User: What is the target?

Expert: It is a DRBM domain-containing protein from Pleosporales fungi, possibly just one domain of the full protein.

User: Here are the sequences.

Target: MATREPWTARLRDHCLARRLGEPSYQDVSDRRGGRTAWSTVAVVNGSRYAARFWYDGAYMEQAKEDAAEIALRNLTGYTDPTVEPPQRATTEPP

Starting design, an 89-residue minibinder: NDFVIDEEKYPFVMAYRFVKKDGREFTIFLYRDKEADEGDDGLGNYAVEIDDENDNPVLVLSPAEARAYRRASIPRNIIEEFARLLEAQ

In silico complex, binder last:
């Protein structure tokens, strides 16, 4: 029985199918809040997709999954989070 | 009740930088209770700290206090619940 496919695998499959090249990942760190926290940027065909959250270094795989989710959602018709905030208007209707 | 986060007992898990509609920035920190990893109902216990943009803690919640506000068991969803509470204030 297959487990839920990770976002990194789904992104890779999408990129192969669309001939976008292999995704790559860049780790970043920051000392905000008085501690070191880590995150990841997924890079697909020159476009950069930052993870939403910052993580303890023990959770870098989750950081990578986070970035891959953002990248895949953007590539598959999700609005660009760098231009338009995601889903905020749909949770607070007028 | 002066709860203080000791990272030896509550290791850091993840954080989220949240900007309210009025432009004020906060950071929500999630810490895991090491002792709750086993024998719990599988939900885990998480302490929460919220800092302002100058890294001053404005709210620090023990796992019991944080549980009063959360329904989620997944760390990123717990943080998202607190972000929604912050926005509503």
């Amino acid at each position: 029985m297959a487990t839920r496919e990770p976002w990194t695998a789904r992104l890779r499959d999408h990129c192969l199918a669309r001939r976008l090249g292999e995704p790559s990942y860049q780790d970043v760190s920051d000392r905000r809040g008085g501690r070191t926290a880590w995150s990841t940027v997924a890079v697909v065909n020159g476009s950069r997709y930052a993870a939403r959250f910052w993580y303890d270094g023990a959770y870098m795989e989750q950081a990578k999954e986070d970035a891959a989710e953002i990248a895949l959602r953007n590539l598959t018709g999700y609005t660009d989070p760098t231009v338009e905030p995601p889903q905020r208007a749909t949770t607070e209707p007028p | 009740n002066d709860f203080v986060i000791d990272e030896e007992k509550y290791p850091f898990v993840m954080a989220y930088r949240f900007v309210k509609k009025d432009g004020r920035e906060f950071t929500i920190f999630l810490y895991r209770d090491k002792e709750a990893d086993e024998g719990d109902d599988g939900l885990g216990n998480y302490a929460v700290e919220i800092d302002d943009e100058n890294d001053n803690p404005v709210l620090v919640l023990s796992p019991a206090e944080a549980r009063a506000y959360r329904r989620a068991s997944i760390p990123r969803n717990i943080i998202e619940e607190f972000a929604r509470l912050l926005e509503a204030q």

Where does the design sit?

Expert: Its first strand forms backbone hydrogen bonds with the target's W54 and D56, in a loop that also holds R52, F53 and Y55. Other contacts reach the target's D30, R32, R35, A37, Y59 and E69. All structures and outcomes here are computed, with no experiment behind them. Mutations are always in the binder, and each mutant is compared with the working design, the best so far.

User: What does M14Q+E87Y do? M14 rests against the target's F53 and Y55, while E87 has no stable partner.

Expert: Computed binding goes down sharply. No reliable complex emerges, so new contacts cannot be read. A polar glutamine probably suits those aromatic rings less than methionine does, though E87Y may contribute.

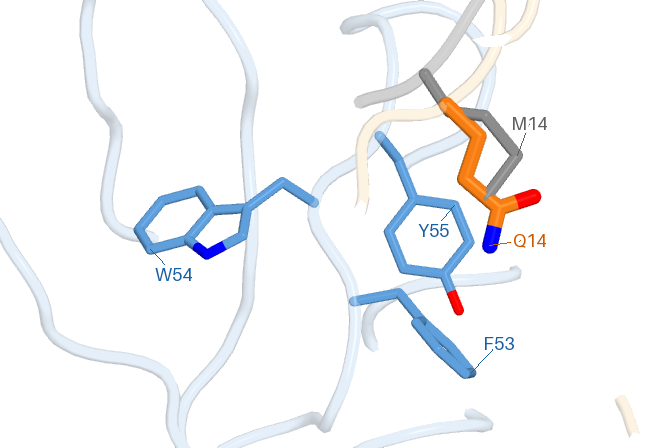
M14Q near the target's F53, W54 and Y55, with the old side chain gray, the new one orange and target residues blue. Only one of the repeated predictions is pictured each time, with dashes for its possible hydrogen bonds; a bond that most other predictions lack is treated as absent in the text.

User: And D55T+E80P? The binder's D55 grazes target R32, and E80 forms a salt bridge with target R52 and leans on target F53.

Expert: This is expected to be a much weaker binder, and its placement is uncertain. Proline removes the charge and lacks the backbone NH that a helix needs, so it may distort the binder's second helix.

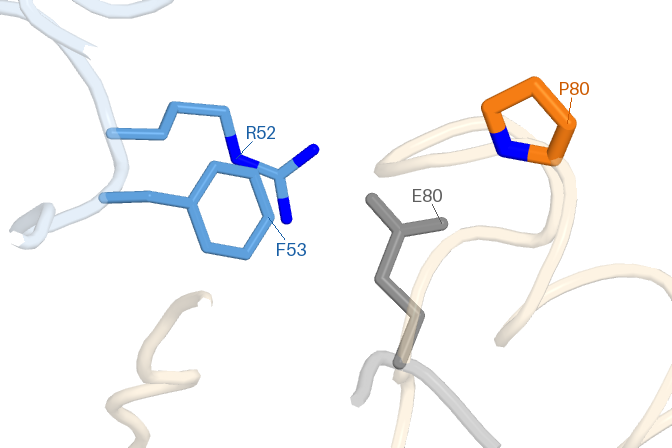
E80P laid onto the earlier design's pose, with the target's R52 and F53.

User: M14W+R32M also changes the methionine against target F53 and Y55. The binder's own R32 makes no lasting contact.

Expert: The pair is predicted to be very damaging, and no dependable pose is found. Tryptophan keeps the hydrophobic character, but may be too bulky and rigid for the space methionine fills.

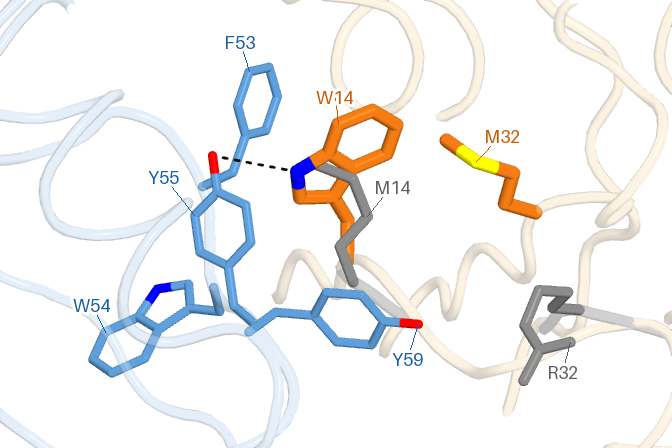
M14W+R32M with the target's F53, W54, Y55 and Y59.

User: What about E53K+E80P? The binder's E53 has no regular partner, and E80 meets target R52 and F53.

Expert: The modelled interaction gets far weaker. The binder shifts, P80 keeps contact with target F53 but has no salt bridge, and K53 just brushes target R32. Proline is a shared suspect in two mutants, though lysine near arginine could also hurt.

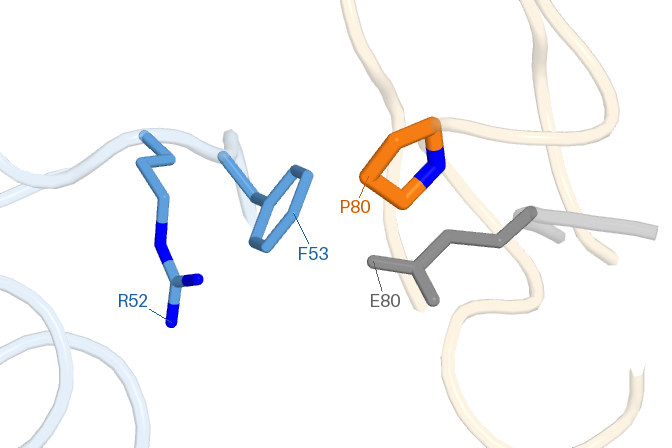
E80P beside the target's R52 and F53.

User: In F18L+R32K, F18 only skims target R88, and binder R32 has no steady contact. What happens?

Expert: Computed binding is essentially unchanged. Neither new residue engages the target, and binder R17 loses its salt bridge to target D30 without an evident net cost. The working design stays as it is.

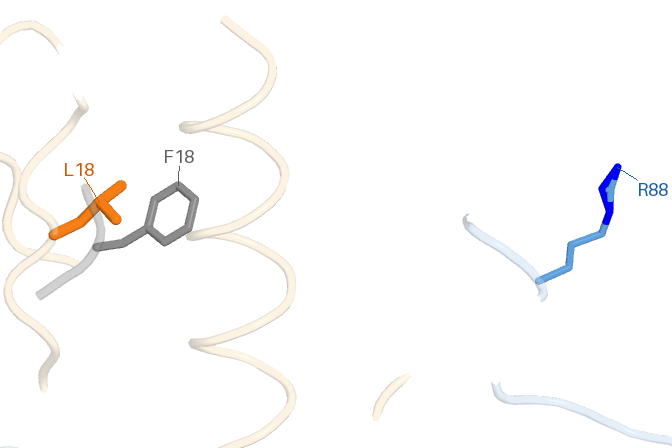
F18L near the target's R88.

User: Consider F12N+Y16Q+Y31E+I79V. On the target, F12 touches R35, A37, Y55 and D56, Y16 lies against R52 and F53, Y31 packs against and hydrogen-bonds to R35, and I79 meets F53.

Expert: Together they are expected to reduce affinity greatly. The binder adopts a different pose, with N12 and E31 out of contact, Q16 making a backbone hydrogen bond to target W54, and V79 against target R52 and F53. Removing three aromatic rings likely costs too much packing, but no single mutation can be blamed.

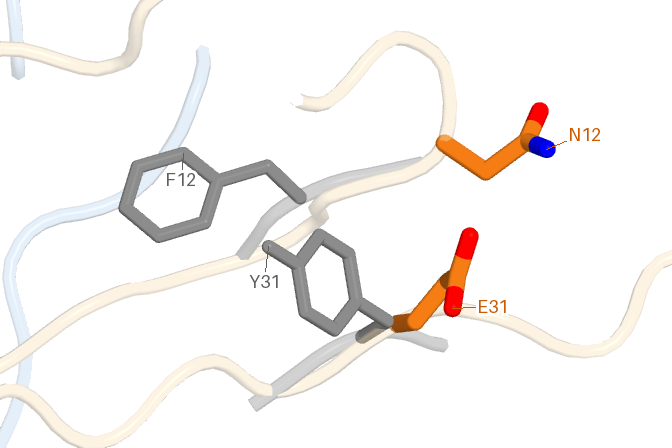
F12N+Y31E with the old binder laid onto the new pose, where no target residue is near enough to draw.

User: How does F29Y+R32I fare? F29 lies against target R35, and binder R32 is off the interface.

Expert: It is predicted to be tolerated, with no gain to carry forward. The pose moves, but Y29 still meets target R35 and I32 finds no partner. The added hydroxyl seems to offer little.

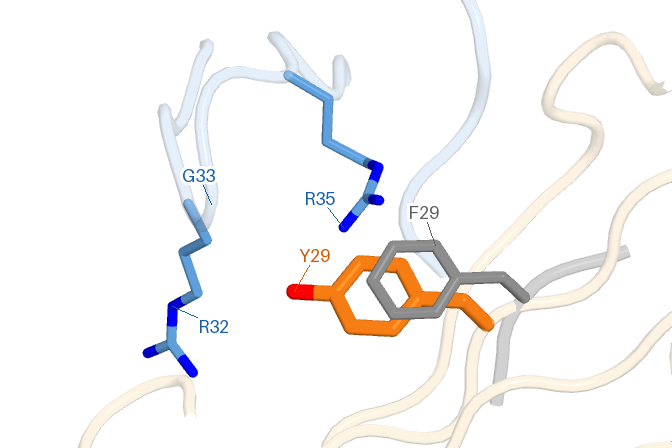
F29Y with the target's R32, G33 and R35.

User: And E25Q+F29Y? E25 makes slight contact with target R32, and F29 again starts against target R35.

Expert: The modelled interaction stays about the same. Q25 has no steady contact, and Y29 only grazes target R32 and R35. Neither the acid at 25 nor close ring packing at 29 appears essential here.

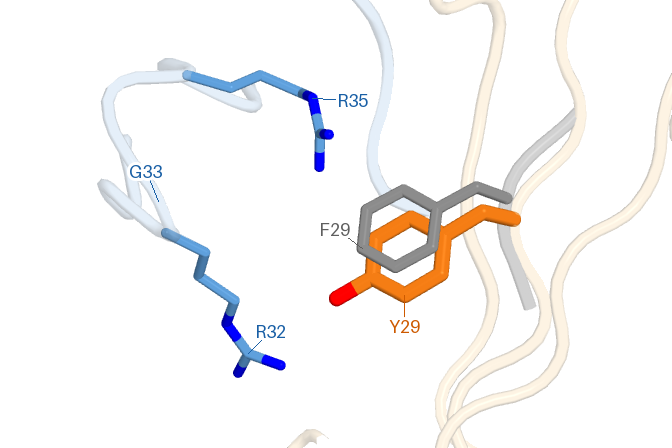
F29Y beside the target's R32, G33 and R35.

User: Take A15S+R76Q. A15 makes a backbone hydrogen bond with target W54, while R76 rests on target F53 and pairs with target E69.

Expert: Computed binding goes down. S15 keeps the backbone bond and Q76 still touches F53, but the pose shifts and two salt bridges go, from position 76 to target E69 and from binder R17 to target D30. Losing arginine's charge is a plausible cause, though serine may share responsibility.

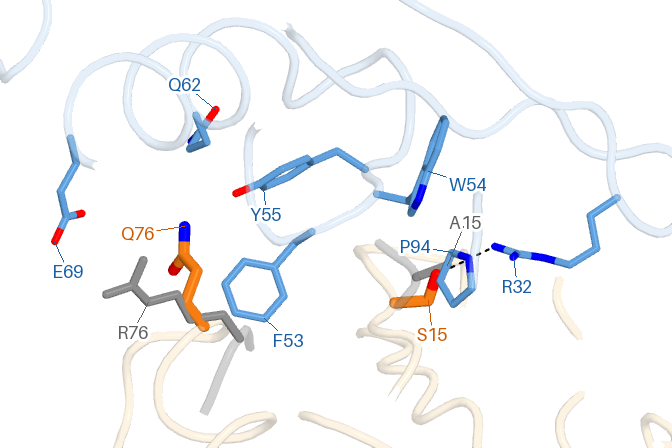
A15S+R76Q with target residues including F53, W54 and E69.

User: What of R17L+T27Q+E53A+R76N? R17 pairs with target D30 and lies against target R32 and W54. T27 skims target R32, binder E53 has no fixed partner, and R76 meets target F53 and E69.

Expert: A far weaker binder is expected, with no trustworthy pose. Both arginines that pair with target acids disappear at once, which could explain it, although four mutations blur the cause.

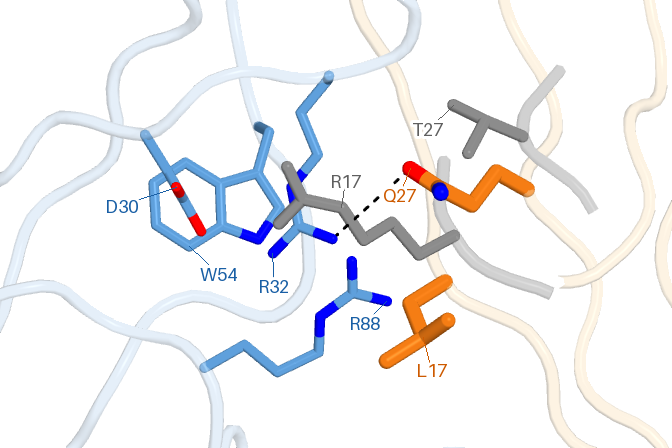
R17L+T27Q with the target's D30, R32, W54 and R88.

User: What does A15L+F26Y do? A15 holds target W54 through its backbone, and F26 has no stable target contact.

Expert: The modelled interaction gets stronger, and this becomes the working design. L15 keeps the backbone bond and adds side-chain packing against target W54, while Y26 stays off the interface. Leucine probably covers tryptophan surface that alanine cannot reach.

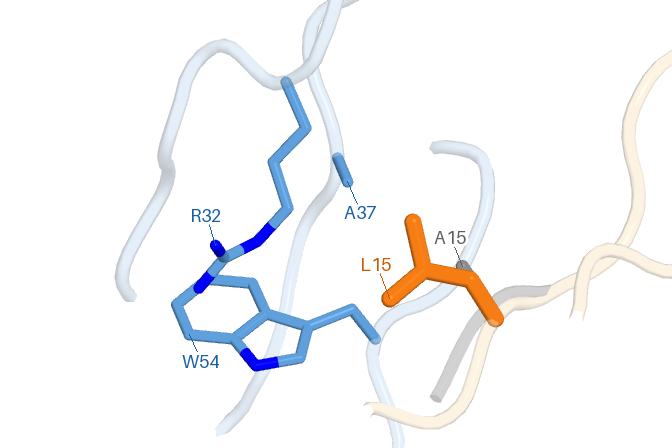
A15L with the target's R32, A37 and W54.

User: On that design, how about F12S+R76H? F12 touches target R35, A37, Y55 and D56. R76 meets target F53 and E69, close to the like-charged target R52.

Expert: These are predicted to be severely damaging, leaving the binder without a reliable placement. Serine cannot fill phenylalanine's space, and the shorter, mostly neutral histidine is a poor partner for E69. Either loss could matter.

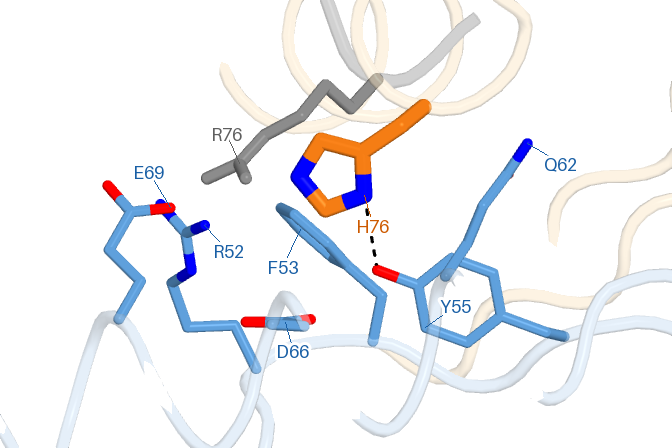
R76H with target residues including R52, F53 and E69.

User: And Y16R+E80R? Y16 sits against target F53, and E80 touches that ring and pairs with target R52.

Expert: They are expected to reduce affinity. R16 still meets F53, but R80 loses contact and the pose shifts. Binder R76 leaves target F53 and E69, while binder E81 takes over the R52 salt bridge and joins binder L85 against F53. Extra positive charge near target R52 may drive this rearrangement.

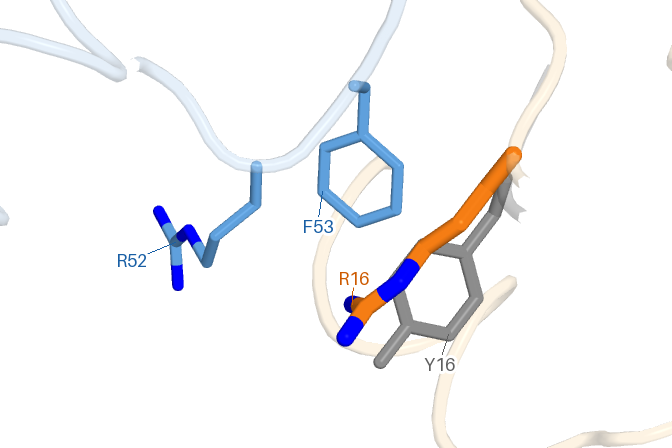
Y16R beside the target's R52 and F53.

User: What about V4T+L15Y+Y16R+D41G? L15 packs against and backbone-bonds to target W54, and Y16 touches target F53. V4 and D41 have no steady partners.

Expert: Computed binding drops, despite added contacts. Y15 keeps its W54 contacts, hydrogen-bonds to target D30 and reaches target R32 and A37, and binder T27 gains a hydrogen bond to R32. T4 and G41 stay uninvolved. R16 packs against target F53 and R52, where repulsion between the arginines may outweigh the gains. Tyrosine at 15 cannot be judged separately.

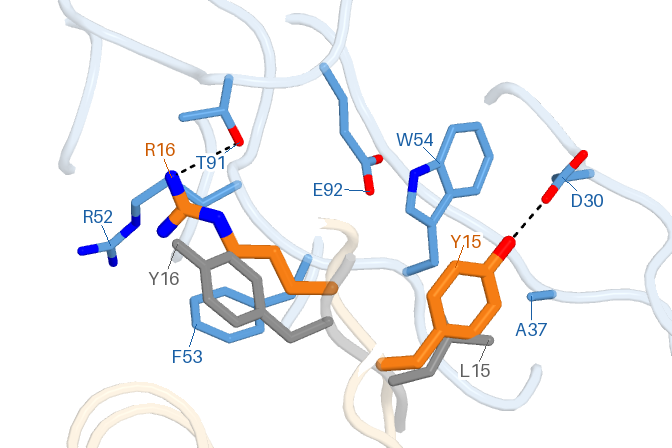
L15Y+Y16R with target residues including D30, A37, R52, F53 and W54.

User: How does F29L+L86I do? F29 rests against target R35, and binder L86 makes no lasting contact.

Expert: It is expected to be a stronger binder and becomes the working design. L29 still meets R35, and I86 has no partner. Target R32 gains a salt bridge from binder E25 and a backbone hydrogen bond with binder E53. The smaller leucine may let the surfaces settle together, but the mutated residues' own contacts do not explain the gain.

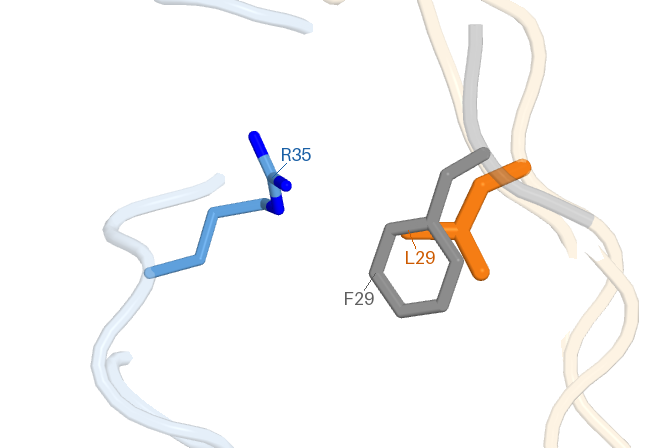
F29L beside the target's R35.

User: What happens with L15A+L29F, which restores two starting residues? L15 lies against target W54, and L29 against target R35.

Expert: The modelled interaction gets weaker. A15 keeps only the backbone bond, F29 still touches R35, and binder E53 loses its hydrogen bond to target R32. Since Y26 and I86 remain, this supports a contribution from at least one of the two leucines.

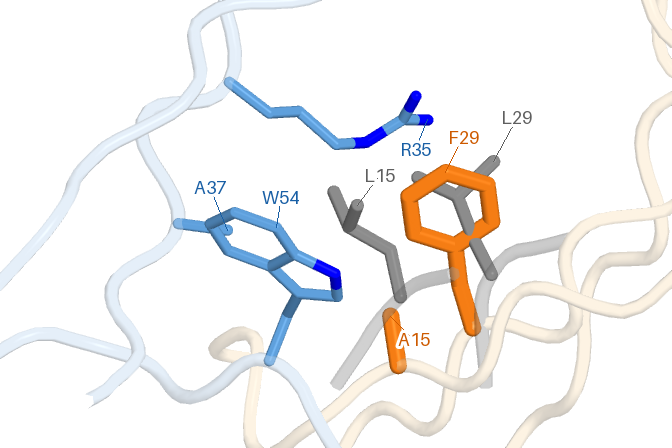
L15A+L29F with the target's R35, A37 and W54.

User: And D2N+E7R+Y69K+E80D? E7 forms a salt bridge with target R35, and E80 pairs with target R52 while packing against it and F53. D2 and binder Y69 have no steady contacts.

Expert: This set is expected to enhance affinity, so it becomes the working design. D80 keeps the R52 salt bridge without the packing, and N2 and K69 make no steady contacts. R7 puts a like charge near target R35, but binder E49 now pairs with that arginine, perhaps compensating. The contacts give no clear reason for the gain, and no one mutation can take credit.

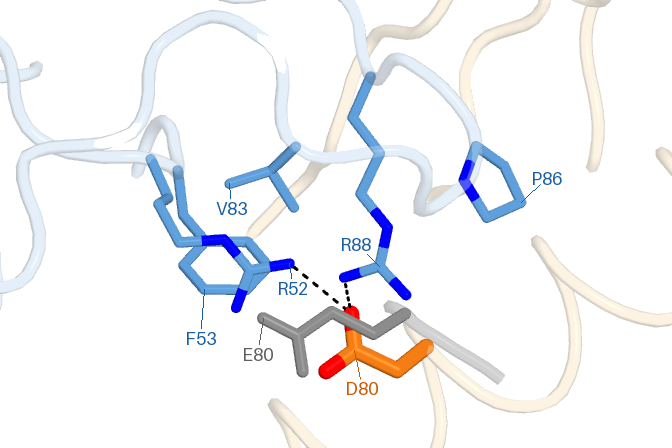
E80D with target residues including R52 and F53.

User: Which design is best overall?

Expert: That one, carrying D2N+E7R+A15L+F26Y+F29L+Y69K+E80D+L86I. It is predicted to bind far better than the start, with a confidently modelled interface.

Final sequence: NNFVIDREKYPFVMLYRFVKKDGREYTILLYRDKEADEGDDGLGNYAVEIDDENDNPVLVLSPAEARAKRRASIPRNIIDEFARLIEAQ

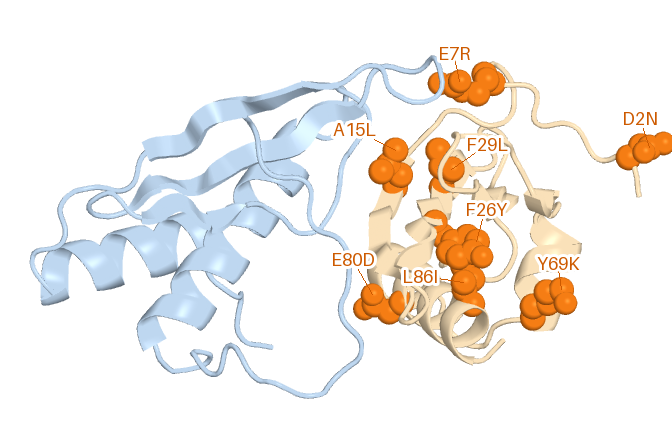
The final complex, with the target pale blue, the binder pale orange and side chains that differ from the start as orange spheres.

User: So what does this target want from a binder?

Expert: The predictions favor a strand whose positions 13 and 15 make backbone hydrogen bonds with target D56 and W54, surrounded by hydrophobic packing. That means binder F12 against target R35, A37 and Y55, a flexible M14 against target F53 and Y55, L15 on target W54, and Y16 and I79 on target F53. At target R35, they favor binder L29, with Y31 supplying a hydrogen bond.

Around this, they favor complementary charges: binder acids at 80 for target R52, at 49 for target R35, and at 25 and 55 for target R32. Binder R76 pairs with target E69, and R17 with target D30, although that bridge can be lost without clear cost.

They disfavor small polar residues at binder position 12, glutamine or tryptophan at 14, arginine at 16, proline or arginine at 80, and replacing R76. Every mutant carries several mutations, so these preferences for individual positions remain inferences.